The target is a PaaI family thioesterase from Rhodobacterales. Its site is a surface of strands and adjoining loops, where hydrophobic side chains lie among charged ones. All structures and binding outcomes described here are computed predictions, not measurements.

Target sequence: MDAAGLIHGETGAQNLIGWTVDVRQPDGRARLYLDVDDRHSNRHGVLHGGIQAMLLDSACGYSGSLYLDPATLPQMMSLSFTTQFLAPCGQGRVMAIGRVTGGGKRTLFIEGALFDADERLVATGTGVYRAR

Starting antibody Fv: VH: EVQLVESGGGLIQPGGSLRLSCAASGLTLRNFAMSWVRQAPGKGLEWVSVIFGIFENEYADSVKGRFTISRDNSKNTLYLQMNSLRAEDTAVYYCARGVFRPRSWGQGTLVTVSS VL: DIQMTQSPSSLSASVGDRVTITCQASQDVVFFFNWYQQKPGKAPKLLIYDAYKLETGVPSRFSGSGSGTDFTFTISSLQPEDIATYYCQQGLQEPPTFGQGTRLEIK

Backbone model:
């Protein structure tokens, strides 16, 4: 975690795709940022749906970690995850954000939203997450 | 081309209410994060409220409980309901597309709260 | 909240001069940082986003640099139409916050 509270290069997937994790927001919700370019796009120049799902899933997982313990960020495992694609996602910086909607100490229900560079909602996700 | 047109400003006494409107063309409001930003006469810019659509709307502490942001998707119009107005609410109110990097702004509507 | 402090509060310069405005954030905002121009009686206009990227239609005499907490806005050769107030803005942490503004005048 750097001085701004951003997490870089923590996992192989993060290094491969290039997102940054923000866990310092006052609302206690994790955000993922990705500068989308040709490396992330399908042949039509839009952000690949699988990468959108990765961003949403990770935003939800880190939001669960923040919810349980912001000091230690306990690891979360995805048990299920469903994505709705609402609009094409173009190039530029996108943001995925998660929000815990329910659950207990070990199993959490979490929703996510993905915004494109124009701050348009382009996808949503819902999932069930378990600590450890 | 994106256009945002604010209306509903005017002169009101303290404790009164006003509803500001922001009519949009060239974008479908329901799909975007939107914000209200205000500027008191001779002063800088101050964030007032945001609507993301799928999460709770957010408000500056100075207006929380008194102001309500909303939108009517059938009219493609953003609203700011301002209740219990105070002299310090006197400002030009802008609507903008975006929260973290507002790039499309209306021309503003002046709200004056004075006896 | 992240406070944004601009310097100077006002300045006068001649047409053709290089103009520099600085902004300091109270916390590291990386490059989630924007510059706006506001002419009298008009809405703010985005000029520079992500610290250094030029918004479409903005003349190339405008530029931005910096990261973290210290940011600089430059007009390479001042033109008469550049009379305005300039604002910095951080876009990393809610609420987004603006600097107090720098009023630019022509001598």
């Amino acid at each position: 975690m750097d001085a701004a509270g951003l997490i870089h290069g923590e996992t192989g997937a993060q290094n491969l795709i290039g997102w940054t994790v923000d866990v310092r927001q006052p609302d206690g919700r994790a955000r993922l940022y990705l500068d989308v370019d040709d490396r992330h796009s399908n042949r039509h120049g839009v952000l690949h749906g699988g990468i959108q799902a990765m961003l949403l899933d990770s935003a939800c997982g880190y939001s669960g970690s923040l919810y349980l313990d912001p000091a230690t960020l306990p690891q979360m495992m995805s048990l299920s995850f469903t994505t709705q694609f609402l609009a094409p996602c173009g190039q530029g910086r996108v943001m995925a954000i998660g929000r815990v909607t329910g659950g207990g100490k070990r199993t959490l229900f979490i929703e996510g939203a993905l915004f494109d560079a124009d701050e348009r909602l382009v996808a949503t996700g819902t999932g069930v997450y378990r600590a450890r | 081309e994106v256009q945002l047109v604010e209306s509903g400003g005017g002169l009101i006494q303290p404790g009164g209410s006003l509803r500001l409107s922001c009519a949009a063309s060239g974008l479908t409001l329901r799909n975007f994060a939107m914000s209200w930003v205000r500027q008191a006469p001779g002063k800088g810019l101050e964030w007032v409220s945001v609507i993301f659509g799928i999460f709770e709307n957010e408000y500056a502490d100075s207006v929380k409980g008194r102001f309500t942001i909303s939108r009517d998707n059938s009219k493609n119009t953003l609203y700011l309901q301002m209740n219990s107005l105070r002299a310090e609410d006197t400002a030009v109110y802008y609507c903008a597309r975006g929260v973290f990097r507002p790039r499309s702004w209306g021309q503003g509507t002046l709200v004056t709260v004075s006896s | 909240d992240i406070q944004m402090t601009q310097s100077p509060s006002s300045l006068s310069a001649s047409v053709g001069d290089r103009v520099t405005i600085t902004c300091q954030a109270s916390q590291d905002v990386v490059f989630f940082f924007n510059w706006y121009q506001q002419k009298p009686g008009k809405a703010p206009k985005l000029l520079i986003y992500d610290a250094y990227k030029l918004e479409t239609g903005v003349p190339s005499r405008f530029s931005g640099s910096g990261s973290g907490t210290d940011f600089t806005f430059t007009i390479s050769s001042l033109q008469p139409e550049d009379i305005a107030t300039y604002y910095c803005q951080q876009g990393l942490q809610e609420p987004p916050t603006f600097g107090q503004g720098t009023r630019l005048e022509i001598k």

Numbering is sequential along each chain. Binder residues carry the prefix VH or VL, and unprefixed residues belong to the target.

The binder is first changed by VH T28L, VH F32Y, VH F55I and VL E94Y. Originally, VH T28 has no stable contact, VH F32 lies against D118 and R120, VH F55 in CDR-H2 covers I97, R99, E111 and A113, and VL E94 forms a salt bridge with R31. What follows for predicted binding is severe impairment. No reliable pose emerges, so the cause is unresolved.

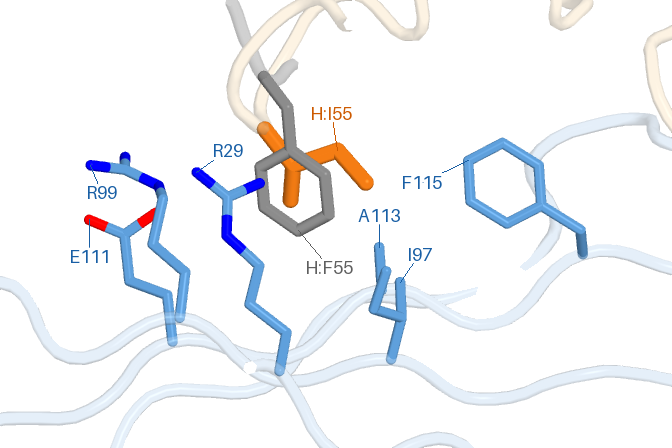
VH F55I is shown near I97, R99 and A113, with the old side chain gray, the new one orange and target residues blue. Each close-up shows one of several predicted models, with close polar atoms joined by dashes; a bond that most other predictions lack is treated as absent in the text.

The next mutant combines VH F32W, VH R101N and VL F32Y. VH F32 contacts D118 and R120, VH R101 in CDR-H3 hydrogen-bonds to A117 and E119, and VL F32 rests on Y33 and R93. The binder ends up with far worse predicted binding than the start. Larger rings may crowd the interface, but the pose is too uncertain to tell.

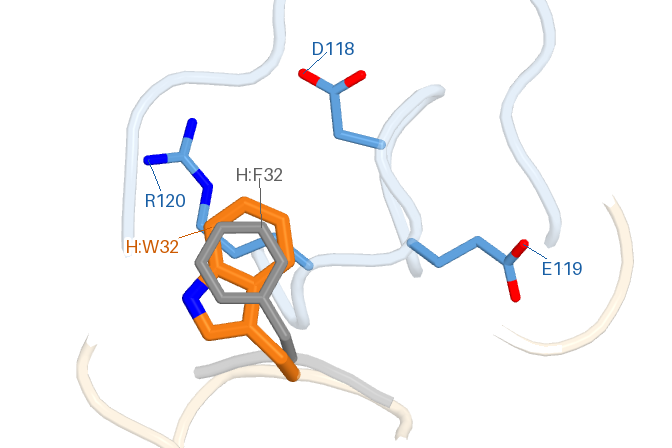
VH F32W is shown beside D118, E119 and R120.

VH G98K, VL F31E, VL F32E and VL D50E alter a glycine grazing E119 and three residues around R93, of which VL D50 supplies a salt bridge. Predicted binding after these mutations is much weaker, with no dependable pose. Added carboxylates may be a poor substitute for aromatic packing on Y33 and R93.

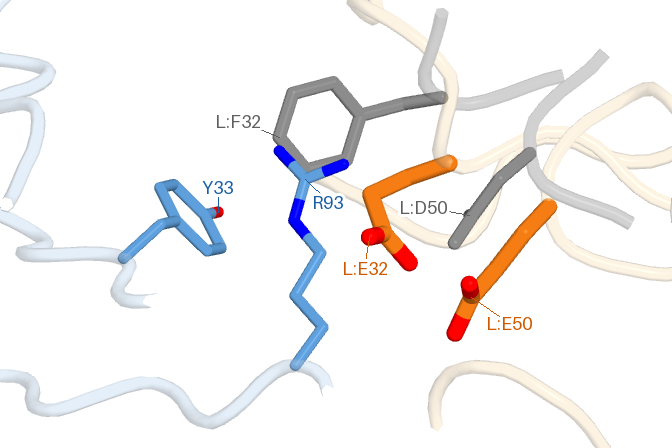
VL F32E and VL D50E are shown with Y33 and R93.

VH F55I and VH R101A remove the ring over I97 and the side chain that bonds to the A117 backbone. The computed result is a large impairment. The Fv cannot be placed with confidence, and the two effects cannot be separated.

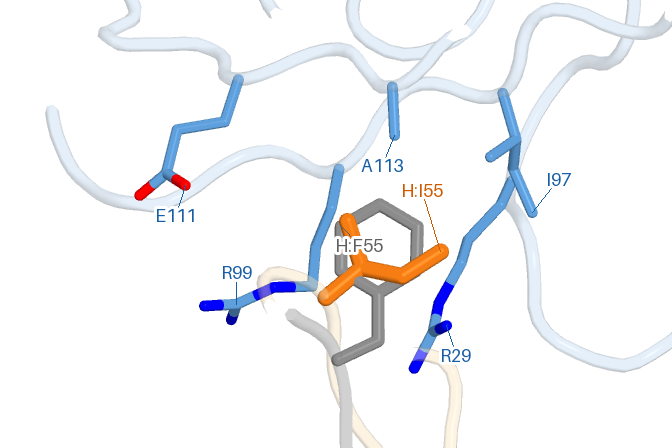
VH F55I is shown among R29, I97, R99, E111 and A113.

VH G98R, VH F100S and VL D50M replace the glycine near E119, the CDR-H3 ring against M95 and E119, and the acidic partner of R93. This mutant is expected to bind far worse. Its pose is unsettled, though lost hydrophobic bulk and lost charge pairing are plausible causes.

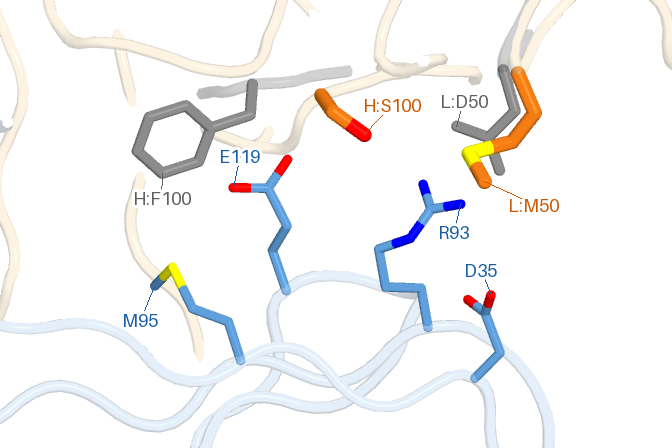
VH F100S and VL D50M are overlaid on the earlier pose near R93, M95 and E119.

VH A33V, VH F55T and VL V30L affect a backbone partner of E119, the ring over I97 and a marginal contact with A4 and L6. Modelled binding is weaker. VH V33 gains packing on F115 and E119, and VL L30 on L6, but VH T55 only brushes R29 and R99, and VH E56 loses its bridge to R29. The small, polar threonine probably gives up more than the other mutations add.

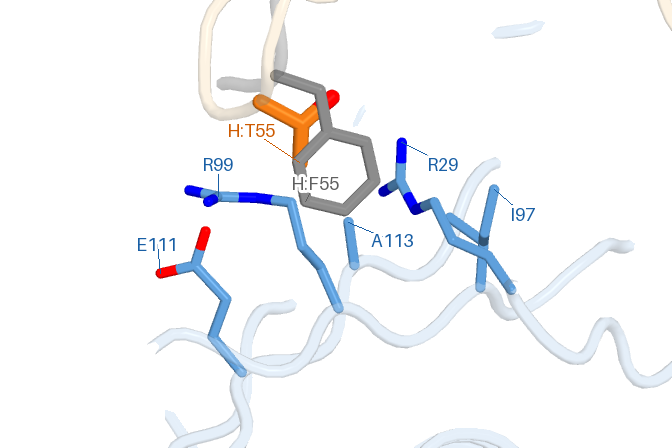
VH F55T is shown with R29, I97 and R99.

The binder is next changed by VH E56W and VH R101F, which replace a salt-bridge partner of R29 and R99 and a hydrogen-bond donor to A117. Impairment is predicted. VH W56 lies against R29, I97 and R99, while VH F55 trades its packing on I97 and R99 for L121 and T124. VH F101 keeps only the backbone bond to E119. The tryptophan may displace its neighbor from a better position.

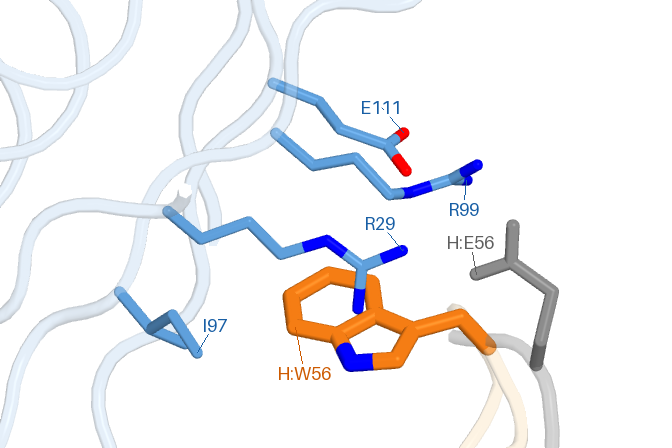
VH E56W is shown with R29, I97, R99 and E111.

VH F32Y, VH I54N, VH F55I and VH F100L span all three VH loops, at residues contacting R120, A113, I97 and M95, respectively. The binder ends up far worse in the prediction. Without a trustworthy pose, contacts offer no explanation.

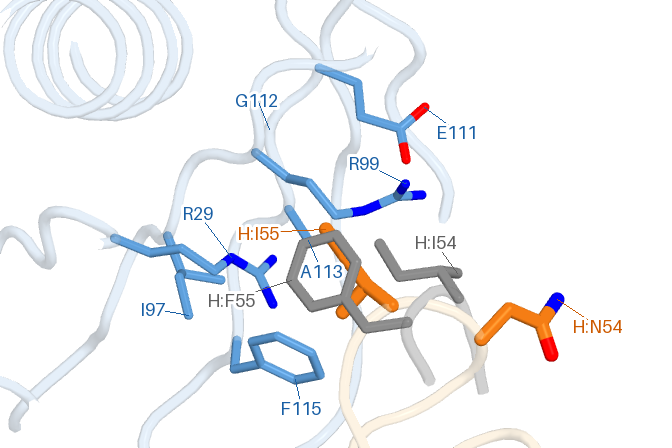
VH F55I and VH I54N are shown near I97, A113 and F115.

VH G98Y, VL F32N, VL D50W and VL E94Y alter the glycine beside E119, the ring on Y33, and the acids paired with R93 and R31. Predicted binding is much weaker, and no clear binding mode is found. Removing two salt-bridging acids while adding three bulky rings may be more than the interface tolerates.

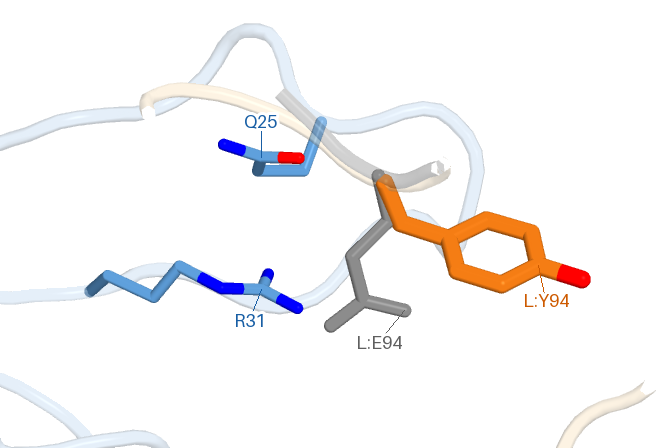
VL E94Y is overlaid on the earlier pose beside Q25 and R31.

VH F55P and VL Q93Y replace the ring over I97 and a CDR-L3 glutamine resting on P26. A large predicted impairment follows, with the placement uncertain. Proline restricts the backbone and could distort CDR-H2, although its effect is not isolated.

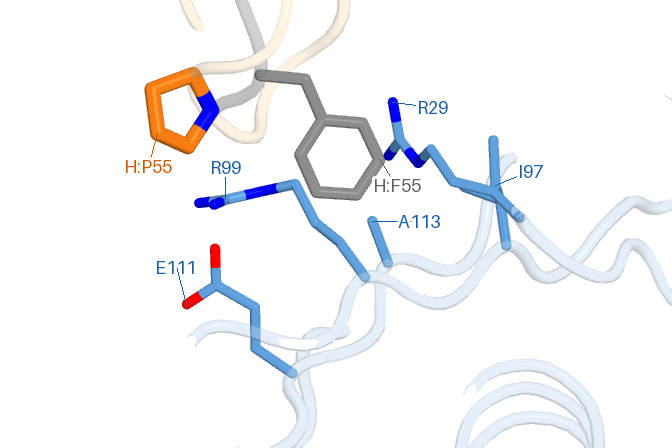
VH F55P is shown near I97, R99 and A113.

In the mutant carrying VH I54R and VL L92I, the original isoleucine touches A113, while the leucine lies on R24 and Y33 and bonds to Q25 through its backbone. The binder is predicted to bind far worse and has no reliable pose. A positive charge near the target's arginines, or altered branching in CDR-L3, could be responsible.

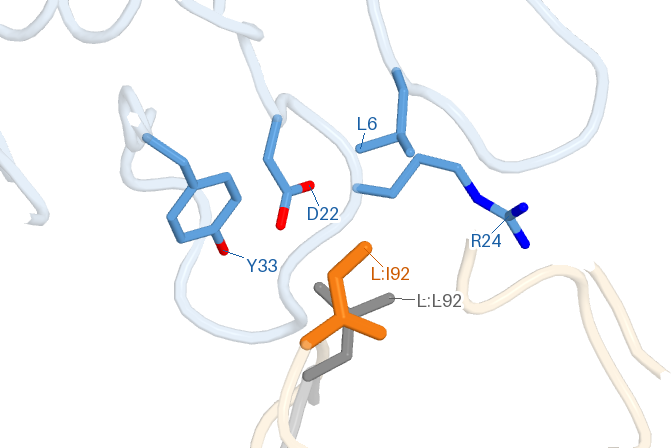
VL L92I is shown with L6, D22, R24 and Y33.

VH F32Y and VH A33I change adjacent CDR-H1 residues, one lying against D118 and R120 and the other bonded backbone to backbone with E119. Predicted binding after these mutations is much stronger, and this mutant replaces the start as the running best. Those contacts persist, and VH I33 adds packing on F115 and E119. Filling the space beside F115 is the likely benefit, although the tyrosine may contribute. Valine made similar contacts earlier, where VH F55T may have masked any gain.

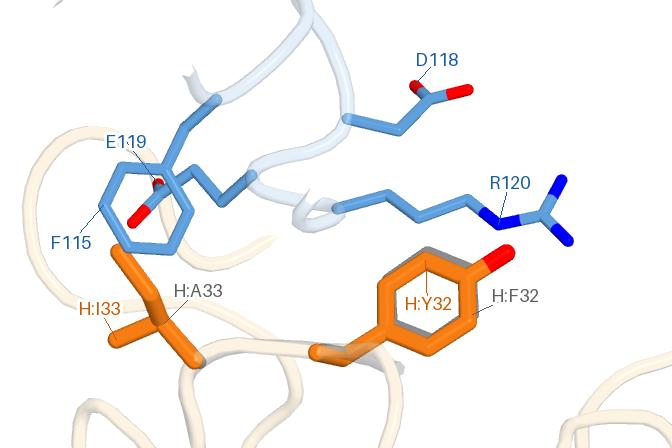
VH F32Y and VH A33I are shown with F115, D118, E119 and R120.

This running best is changed by VH N31D, VH F55I and VH F100L, at a backbone partner of L121 and the rings over I97 and M95. What follows in the model is impairment, so the mutations are not kept. VH D31 gains a salt bridge with R120 and VH I55 still covers I97, but VH L100 no longer reaches M95. VH Y32 also loses its packing on D118, and VL L92 on Y33. These losses may outweigh the new charge pair.

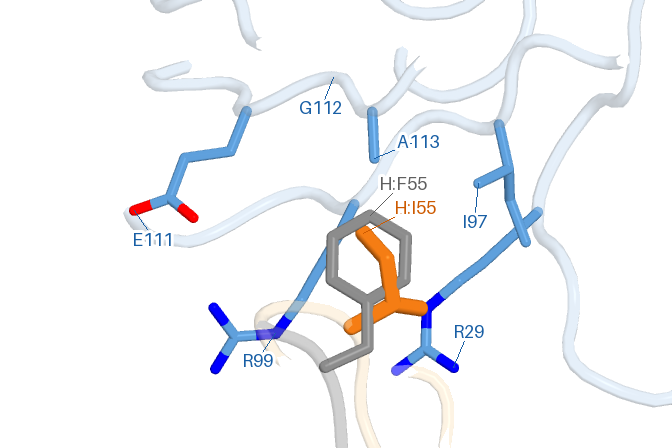
VH F55I is shown with R29, I97, R99 and A113.

VH I54N, VH E56A and VL Q93R replace an isoleucine on A113 and T124, the glutamate bridging R29 and R99, and a glutamine now only skimming R24 to P26. The binder ends up with better predicted binding, and all three mutations join the running best. VL R93 forms a salt bridge with D22, lies along R24 and hydrogen-bonds to the A4 backbone. VH N54 and VH A56 make little contact, but VH F55 gains G98, G112 and a backbone bond to R99. The arginine's reach, a closer fit of CDR-H2, or both may account for the gain.

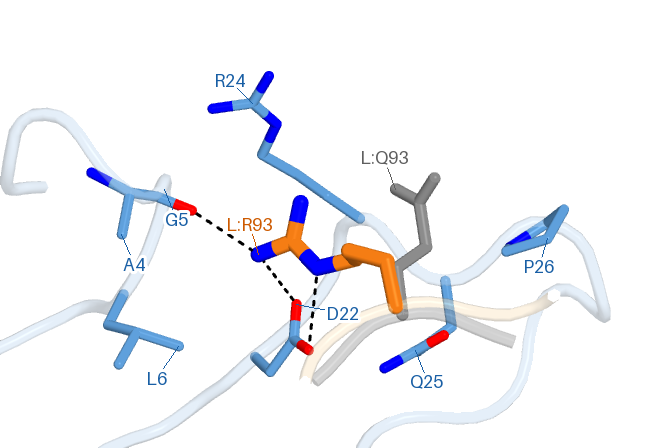
VL Q93R is shown with A4, D22, R24 and P26.

VH N31D, VH F55I, VH F100L and VH R101A are applied to that design. The first three positions contact L121, the strands around I97, and M95, while VH R101 bonds to E119 through its backbone and sits near the like-charged R93. Predicted binding is stronger, and all four mutations are kept. The backbone bonds survive, VH I55 and VH L100 retain most of the earlier packing, and VH F52 gains M95 and I97, although VH R103 loses its bridge to D118.

Relief of repulsion with R93 may help. However, VH F55I with VH R101A fared far worse on the starting design, and the three mutations without VH R101A fared worse on the previous running best. The benefit therefore appears to depend on the surrounding residues.

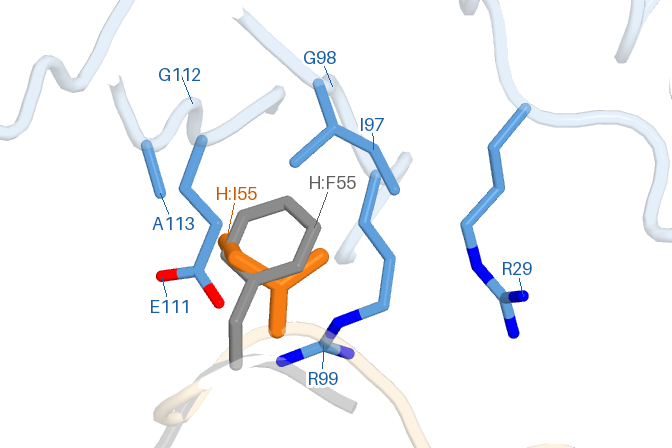
VH F55I is shown against I97, R99, E111, G112 and A113.

This mutant is the best overall, with a confidently modelled interface and far better predicted binding than the start. It carries VH N31D, VH F32Y, VH A33I, VH I54N, VH F55I, VH E56A, VH F100L, VH R101A and VL Q93R.

Final sequence: VH: EVQLVESGGGLIQPGGSLRLSCAASGLTLRDYIMSWVRQAPGKGLEWVSVIFGNIANEYADSVKGRFTISRDNSKNTLYLQMNSLRAEDTAVYYCARGVLAPRSWGQGTLVTVSS VL: DIQMTQSPSSLSASVGDRVTITCQASQDVVFFFNWYQQKPGKAPKLLIYDAYKLETGVPSRFSGSGSGTDFTFTISSLQPEDIATYYCQQGLREPPTFGQGTRLEIK

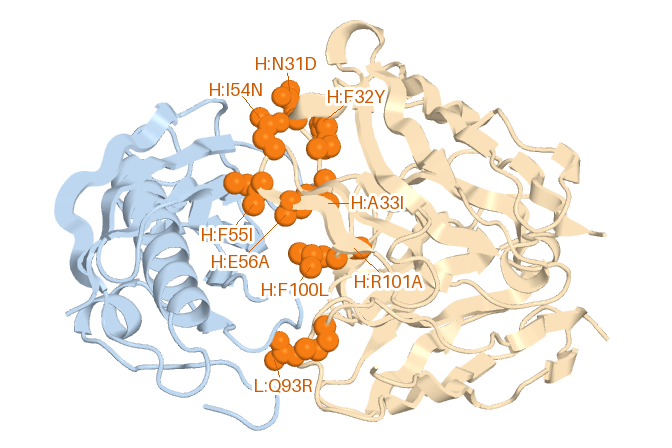
The final complex is shown with the target pale blue, the binder pale orange and side chains that differ from the start as orange spheres.

The predictions favor a binder that holds E119 and L121 through backbone hydrogen bonds from VH 31, VH 33 and VH 99 to 101, and covers the neighboring strands with hydrophobic side chains. These are isoleucine at VH 33 against F115, phenylalanine at VH 52, and sizeable nonpolar residues at VH 55 and VH 100 over I97 and M95. The latter two need not be aromatic when VH 54 is asparagine and VH 56 and VH 101 are alanine. In VL, the favored arrangement is phenylalanine at VL 32 on Y33 and three charge pairs: VL D50 with R93, VL R93 with D22, and VL E94 with R31.

The predictions disfavor mutants with threonine or proline at VH 55, bulky residues at VH 98, or replacements at VL 32, VL 50 and VL 94. Each of these was tested only alongside other mutations, so the cautions apply most firmly to those combinations.